# Minibinder mutations against a Streptomyces GntR domain

The target is a GntR C-terminal domain-containing protein from Streptomyces.

Target sequence: MRSLFELRSCLEAQASQLAAVRGEPAVFAEFEDHFTRWHDLLRGPAVSDEQVSDYFALIRRFDEAVNKATDNSFLVDAMENLRVHVARVRRMAGHSQSRLEASASEHALIARAISRRDAALALHATHVHLHNSVEHFRHSWRPAERDAPEGQRTTTATETPR

Starting binder: HLTEAERKAIIEEGDELLVEVAHAFRDGASPEEVGALARELRAVIDKGDPADFSFHYAVVDAALAYEKNPGDPDTREELFRLFAMLYD

Predicted complex (target, then binder):
Amino acid sequence: MRSLFELRSCLEAQASQLAAVRGEPAVFAEFEDHFTRWHDLLRGPAVSDEQVSDYFALIRRFDEAVNKATDNSFLVDAMENLRVHVARVRRMAGHSQSRLEASASEHALIARAISRRDAALALHATHVHLHNSVEHFRHSWRPAERDAPEGQRTTTATETPR
Amino acid sequence: HLTEAERKAIIEEGDELLVEVAHAFRDGASPEEVGALARELRAVIDKGDPADFSFHYAVVDAALAYEKNPGDPDTREELFRLFAMLYD
Repeated sequence: MRSLFELRSCLEAQASQLAAVRGEPAVFAEFEDHFTRWHDLLRGPAVSDEQVSDYFALIRRFDEAVNKATDNSFLVDAMENLRVHVARVRRMAGHSQSRLEASASEHALIARAISRRDAALALHATHVHLHNSVEHFRHSWRPAERDAPEGQRTTTATETPR
Repeated sequence: HLTEAERKAIIEEGDELLVEVAHAFRDGASPEEVGALARELRAVIDKGDPADFSFHYAVVDAALAYEKNPGDPDTREELFRLFAMLYD
């Protein structure tokens, strides 16, 4: 189970790297422009739910363009299997506008790297993007903080055995 | 063998429960409550086609590990990694 994120990281970073070698620069220059405009919008006042849906649609189109640019059906198939289930749930989950703002800046950098055929930057920018995703939620979400079940662990009424 | 209507209904209920697990974790629900929601999610998606729920099963496994060992930061970290996929 721990390997799902590791697998995703490997596949997405490799896909970005291949897109920088094999993709059409003009396509990704256009994506850079779109993500830059969204970054500017997301820095401003709270956006509507429709605008959030439009932003996720842009991400989906970008991911499809990267997949197409890889020219590797085995890589595409593996990534689509991961993304289909996530995309379905993503529309139902809430959002953090500060995370979407950072996401737009990160995607603009990936798109720029691809448009400039900079394979190394595309790889590293993708890793930074994925790292920042996790870091954001580690700092903003507030799960129950447990060092260990306290002196209450013998009751087990509210806790799993260890 | 599921009808298409049954498959879609199971997918919708599974997706809703997955969001409930995420929000319970986000908002500081007890590890026991997170685990209880994960078991409810598992009961629903077990009725469906496993091919529709690989991400959901990963979340279930991570949530149950968190319930069992909430003091182990690796269990929380795995949930953060999985749920980050929803927002990037």

All structures and outcomes here come from a prediction model, and real binding may differ.

## The binder's first helix

Trial 1 combines R26→Y, A29→T and R81→E. Binder R26 lies against target W141 and shares a backbone hydrogen bond with R142, A29 grazes target A144, and R81 rests on target F5 and V134. Predicted binding is about the same, so the starting design remains the parent sequence. Y26 meets target F137 and S140 but loses the backbone bond, T29 makes no lasting contact, and E81 keeps the same partners. Gains and losses may cancel.

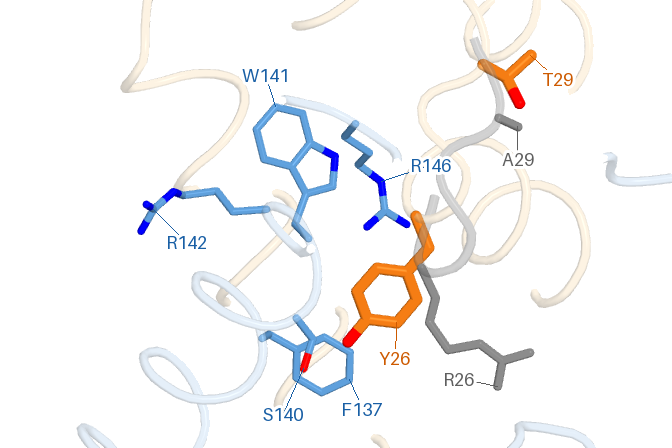
R26→Y and A29→T near target F137, S140, W141 and R142, with old side chains gray, new ones orange and target residues blue. The close-ups each come from a single predicted structure, whose polar contacts are dashed; the text goes by what most predictions agree on, which may be fewer bonds.

Trial 2 makes E12→R, where the glutamate only brushes target M92. The variant is expected to bind comparably and is set aside. R12 finds no stable partner, suggesting that charge matters little here.

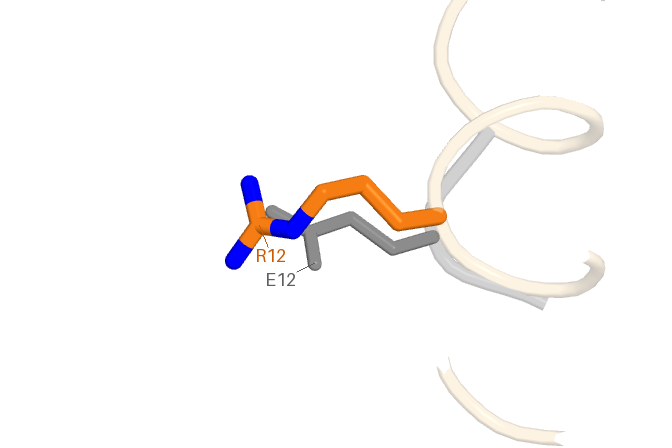
E12→R, with no target residue close enough to draw.

Trial 3 joins R26→Y to D52→S and N69→L. Besides R26's contacts with target W141 and R142, binder D52 forms backbone hydrogen bonds to target H85 and R88, while N69 has no regular partner. No change in binding is expected, and the parent sequence stays. Y26 reaches target F137, S140 and T160, and L69 remains unengaged. S52 keeps both bonds, which evidently do not need a carboxylate.

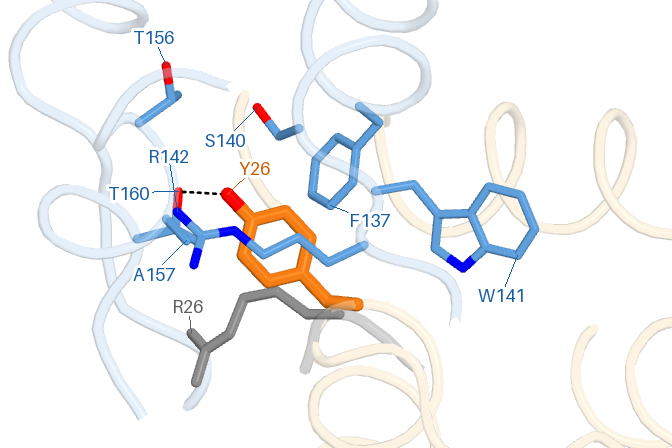
R26→Y near target F137, S140, W141, R142 and T160.

## The binder's third helix

Trial 4 makes F55→Y in a ring that sits against target V86. It is expected to be an equivalent binder and is not kept. Y55 holds the same contact, and its hydroxyl appears to add nothing.

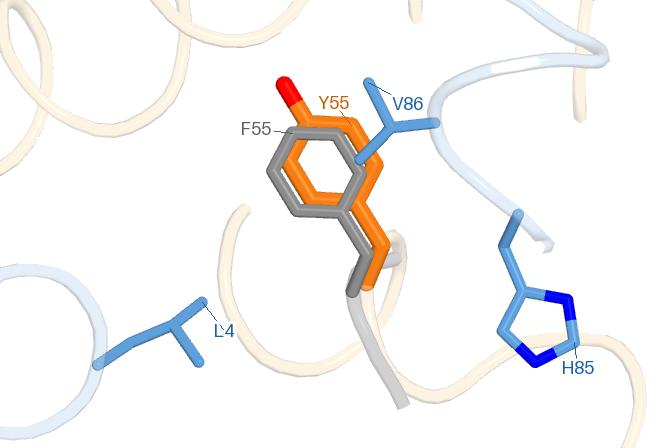
F55→Y beside target L4, H85 and V86.

In trial 5, A51→S alters a residue whose backbone hydrogen-bonds to target H85. Predicted strength is again level with the parent sequence, which is retained. The bond persists, as suits a main-chain interaction, and new contacts elsewhere with target M1 and A93 bring no evident benefit.

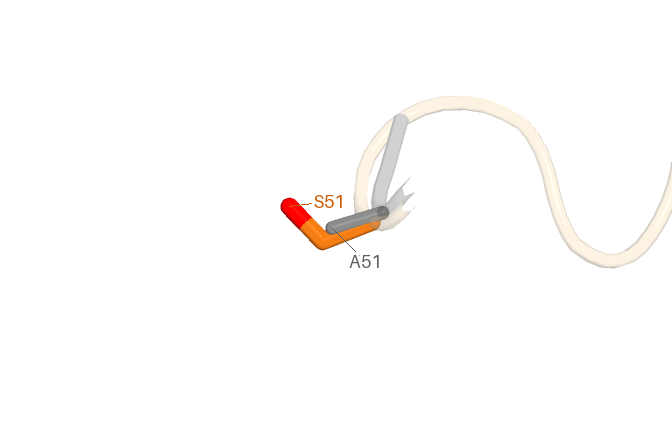
A51→S, with no target residue within drawing range.

## The binder's fourth helix and its ends

Trial 6 combines K68→L, R76→F and E78→M. Binder K68 has no persistent contact, R76 skims the target loop from P143 to R146, and E78 grazes target R2. The result is expected to be a weaker binder and is dropped. F76 meets target W141 and M78 meets M1 and F5, while L68 stays unengaged. However, the binder shifts, and its E77 loses a salt bridge to target R138. That may outweigh the added hydrophobic contact, though no single mutation can be blamed.

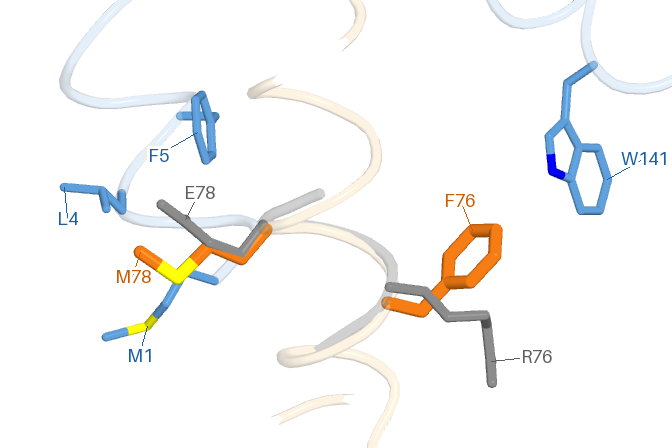
E78→M and R76→F near target M1, L4, F5 and W141, with the old binder laid onto the new pose.

Trial 7 makes R81→Q at the position touching target F5 and V134. This variant is expected to be a stronger binder and becomes the parent sequence. Q81 keeps both contacts. Elsewhere, binder H23 gains a hydrogen bond to the backbone of target A93, and binder F25 trades target P143 for F137 and a backbone bond to W141. An uncharged side chain plausibly suits this hydrophobic patch better than arginine or the glutamate of trial 1.

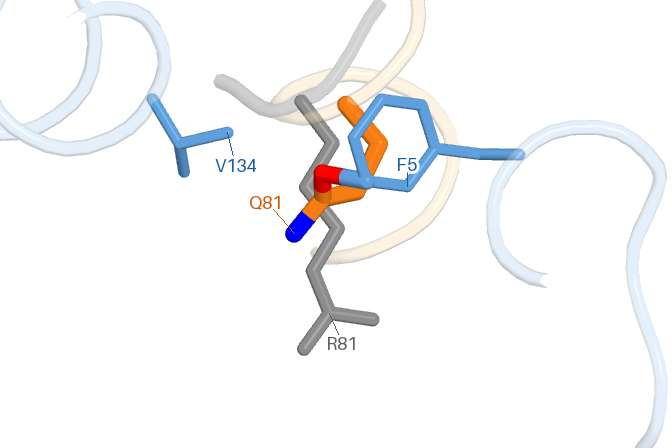
R81→Q against target F5 and V134.

Trial 8 makes D88→S at the binder's C-terminus. The aspartate forms salt bridges with target R8 and R90, a hydrogen bond to S133 and a backbone bond to S103, but lies near the like charge of target E12. The variant is expected to bind about equally and is not adopted. S88 hydrogen-bonds to target R8 and keeps the S103 bond. Relief from repulsion may offset the lost salt bridges.

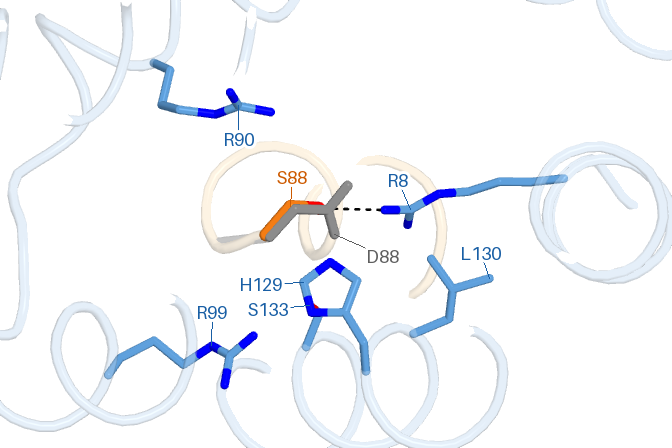
D88→S among target R8, R90, R99, H129 and S133.

## Around target F137 and W141

Trial 9 combines R26→A, A51→D and Q81→H. Binder R26 now lies on target F137 and S140 and bonds to the R142 backbone, A51 bonds to target H85, and Q81 touches target F5 and V134. A weaker binder is expected, so the parent sequence stands. D51 and H81 preserve their contacts, but A26 keeps only F137, and binder D27 loses a salt bridge to target R142. Loosening at this edge is a possible cause.

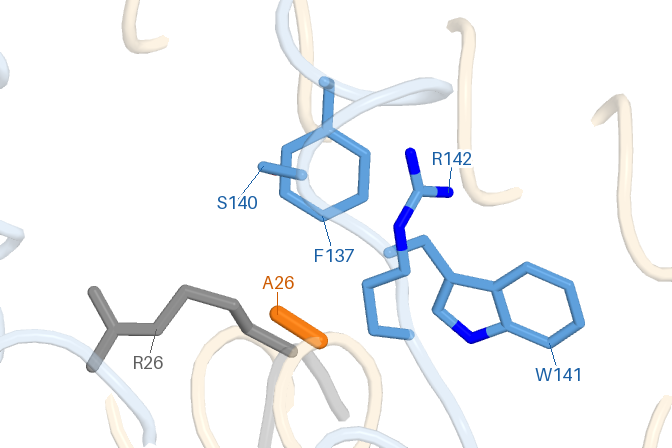
R26→A near target F137, S140, W141 and R142.

Trial 10 makes R26→A alone, shortening the side chain that spans target F137 and S140. It too is expected to be a weaker binder and is discarded. A26 retains F137 and the R142 backbone bond but no longer reaches S140. Since tyrosine was tolerated earlier, side-chain reach probably matters more here than positive charge.

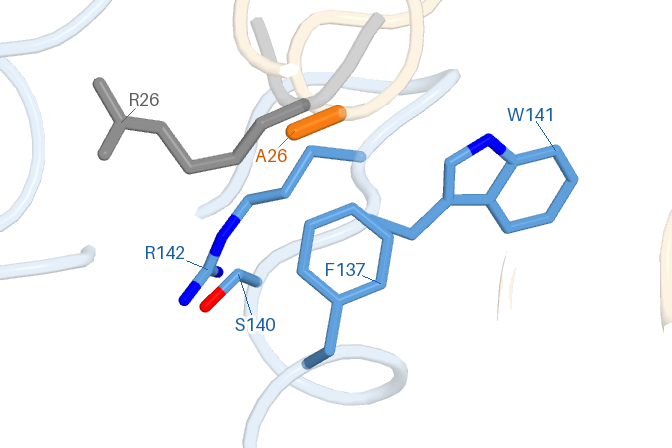
R26→A on its own, beside target F137, S140, W141 and R142.

In trial 11, F80→Y modifies a ring nestled against target F137, R138 and W141. The variant is expected to bind more weakly and is not carried forward. Y80 loses W141, and binder F25 and R26 both leave target F137. The added hydroxyl seems to disturb a closely fitted aromatic cluster.

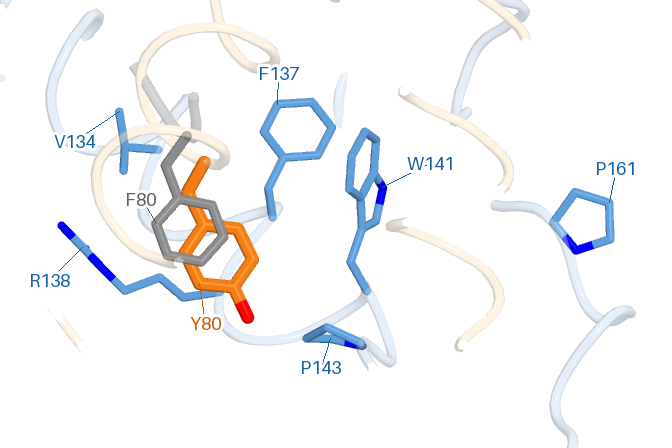
F80→Y among target V134, F137, R138, W141 and P143.

Trial 12 combines R26→L, D27→T and E78→G. Binder R26 contacts target F137, S140 and R142, D27 forms a salt bridge with that same R142, and E78 lightly touches target S3 and L4. Weaker binding is expected, leaving the parent sequence unchanged. L26 preserves the arginine's contacts, but T27 only grazes R142, G78 only grazes target M1, and binder H23 and Y87 lose hydrogen bonds. The missing salt bridge or a helix loosened by glycine could be responsible.

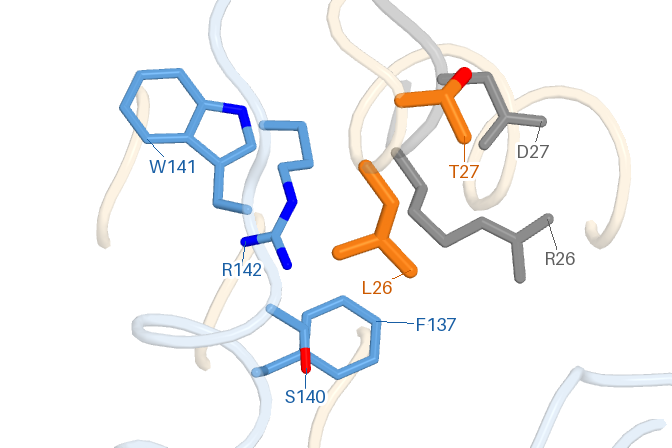
R26→L and D27→T near target F137, S140, W141 and R142.

Trial 13 makes R76→I, where the arginine now leans on target W141. The outcome is expected to be a stronger binder, and it becomes the parent sequence. I76 touches the same tryptophan, so the contacts alone do not explain the gain. A compact hydrophobic side chain may suit the indole ring better than a flexible, charged one.

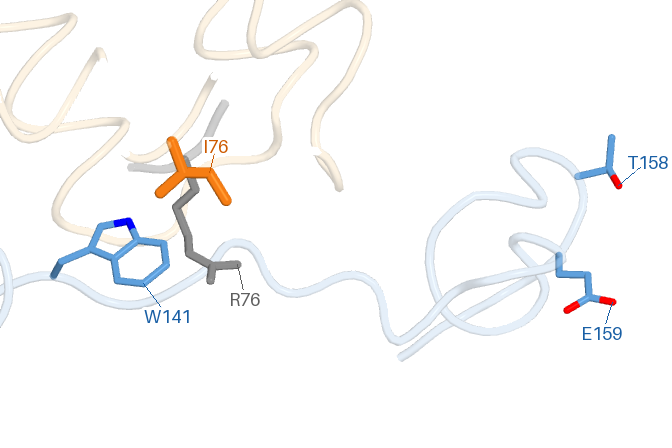
R76→I beside target W141, T158 and E159.

## The binder's C-terminal segment

Trial 14 makes A84→G, removing a methyl group that presses on target S133 and V134. A stronger binder is expected, and the mutation is carried forward. G84 makes only light contact, but neighboring binder M85 gains target L4 and F5, and binder E78 gains M1. Glycine usually destabilizes helices, yet here it may let the helix end settle more favorably against the target.

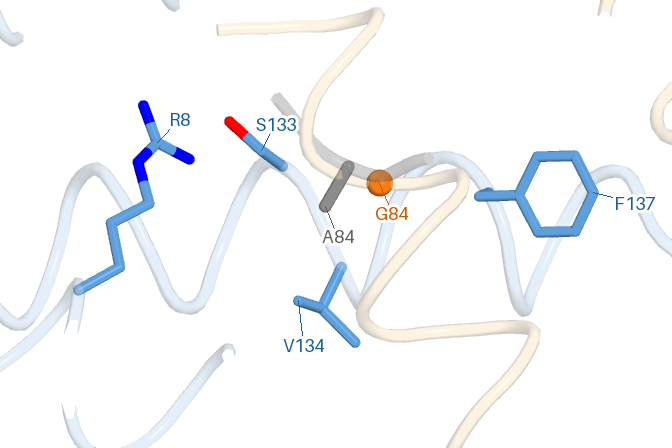
A84→G near target R8, S133, V134 and F137.

Trial 15 combines K8→E, L86→F and D88→S. Binder K8 has no consistent contact, L86 rests on target V89 and A93, and D88 pairs with target R8 and R90 while bonding to S103 and S133. This variant is expected to be a stronger binder, and all three mutations are kept. E8 remains unengaged and F86 covers the same two residues. S88 hydrogen-bonds to target R8, forms a backbone bond with R90 and touches H129. The larger ring may fill the hydrophobic patch better, but no trial isolates it, and D88→S alone was neutral in an earlier parent sequence.

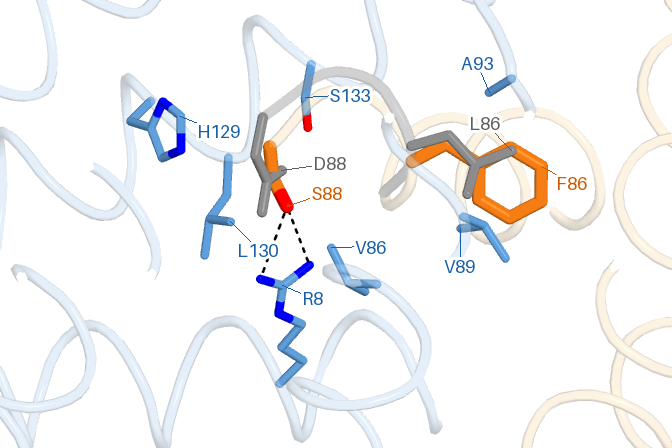
D88→S and L86→F near target R8, V89, A93, H129 and S133.

## The interface as a whole

The best design comes from trial 15 and carries K8→E, R76→I, R81→Q, A84→G, L86→F and D88→S. It is expected to be a far stronger binder than the starting design, and its interface is predicted with confidence.

Final binder: HLTEAEREAIIEEGDELLVEVAHAFRDGASPEEVGALARELRAVIDKGDPADFSFHYAVVDAALAYEKNPGDPDTIEELFQLFGMFYS

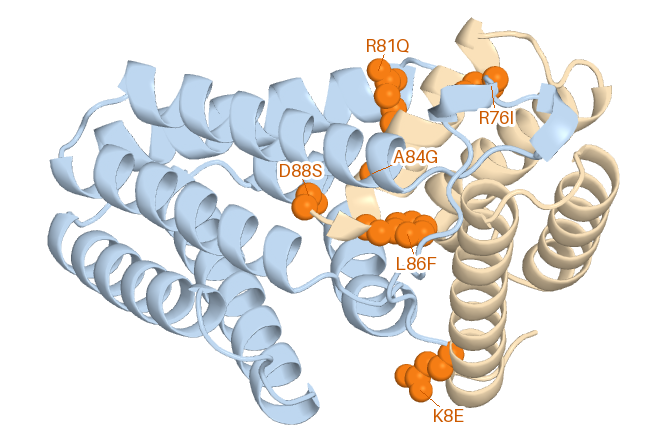
The final complex, with the target pale blue, the binder pale orange and side chains that differ from the start as orange spheres.

The predictions favor an interface carried mainly by the binder's first and fourth helices. Target F137 and W141 take hydrophobic partners: F25, I76 and F80, with F83 and Y87 also on F137. Binder position 26 appears to need enough length to reach target S140, and an acidic residue at 27 may help near target R142.

Along the fourth helix, the predictions favor uncharged glutamine at 81 against target F5 and V134, and glycine at 84 beside target S133. Binder M85 covers target L4 and F5, while F86 covers V89 and A93, although that ring's own contribution is uncertain. Position 88 accepts serine or aspartate near target R8, and the mutations tried at 12, 51 and 55 alone make little difference.

The substitutions to avoid are alanine at 26 and tyrosine at 80, along with a return to arginine at 76 or 81. Adding several hydrophobic residues at once also calls for caution, since new contacts can come with a shifted pose and weaker predicted binding.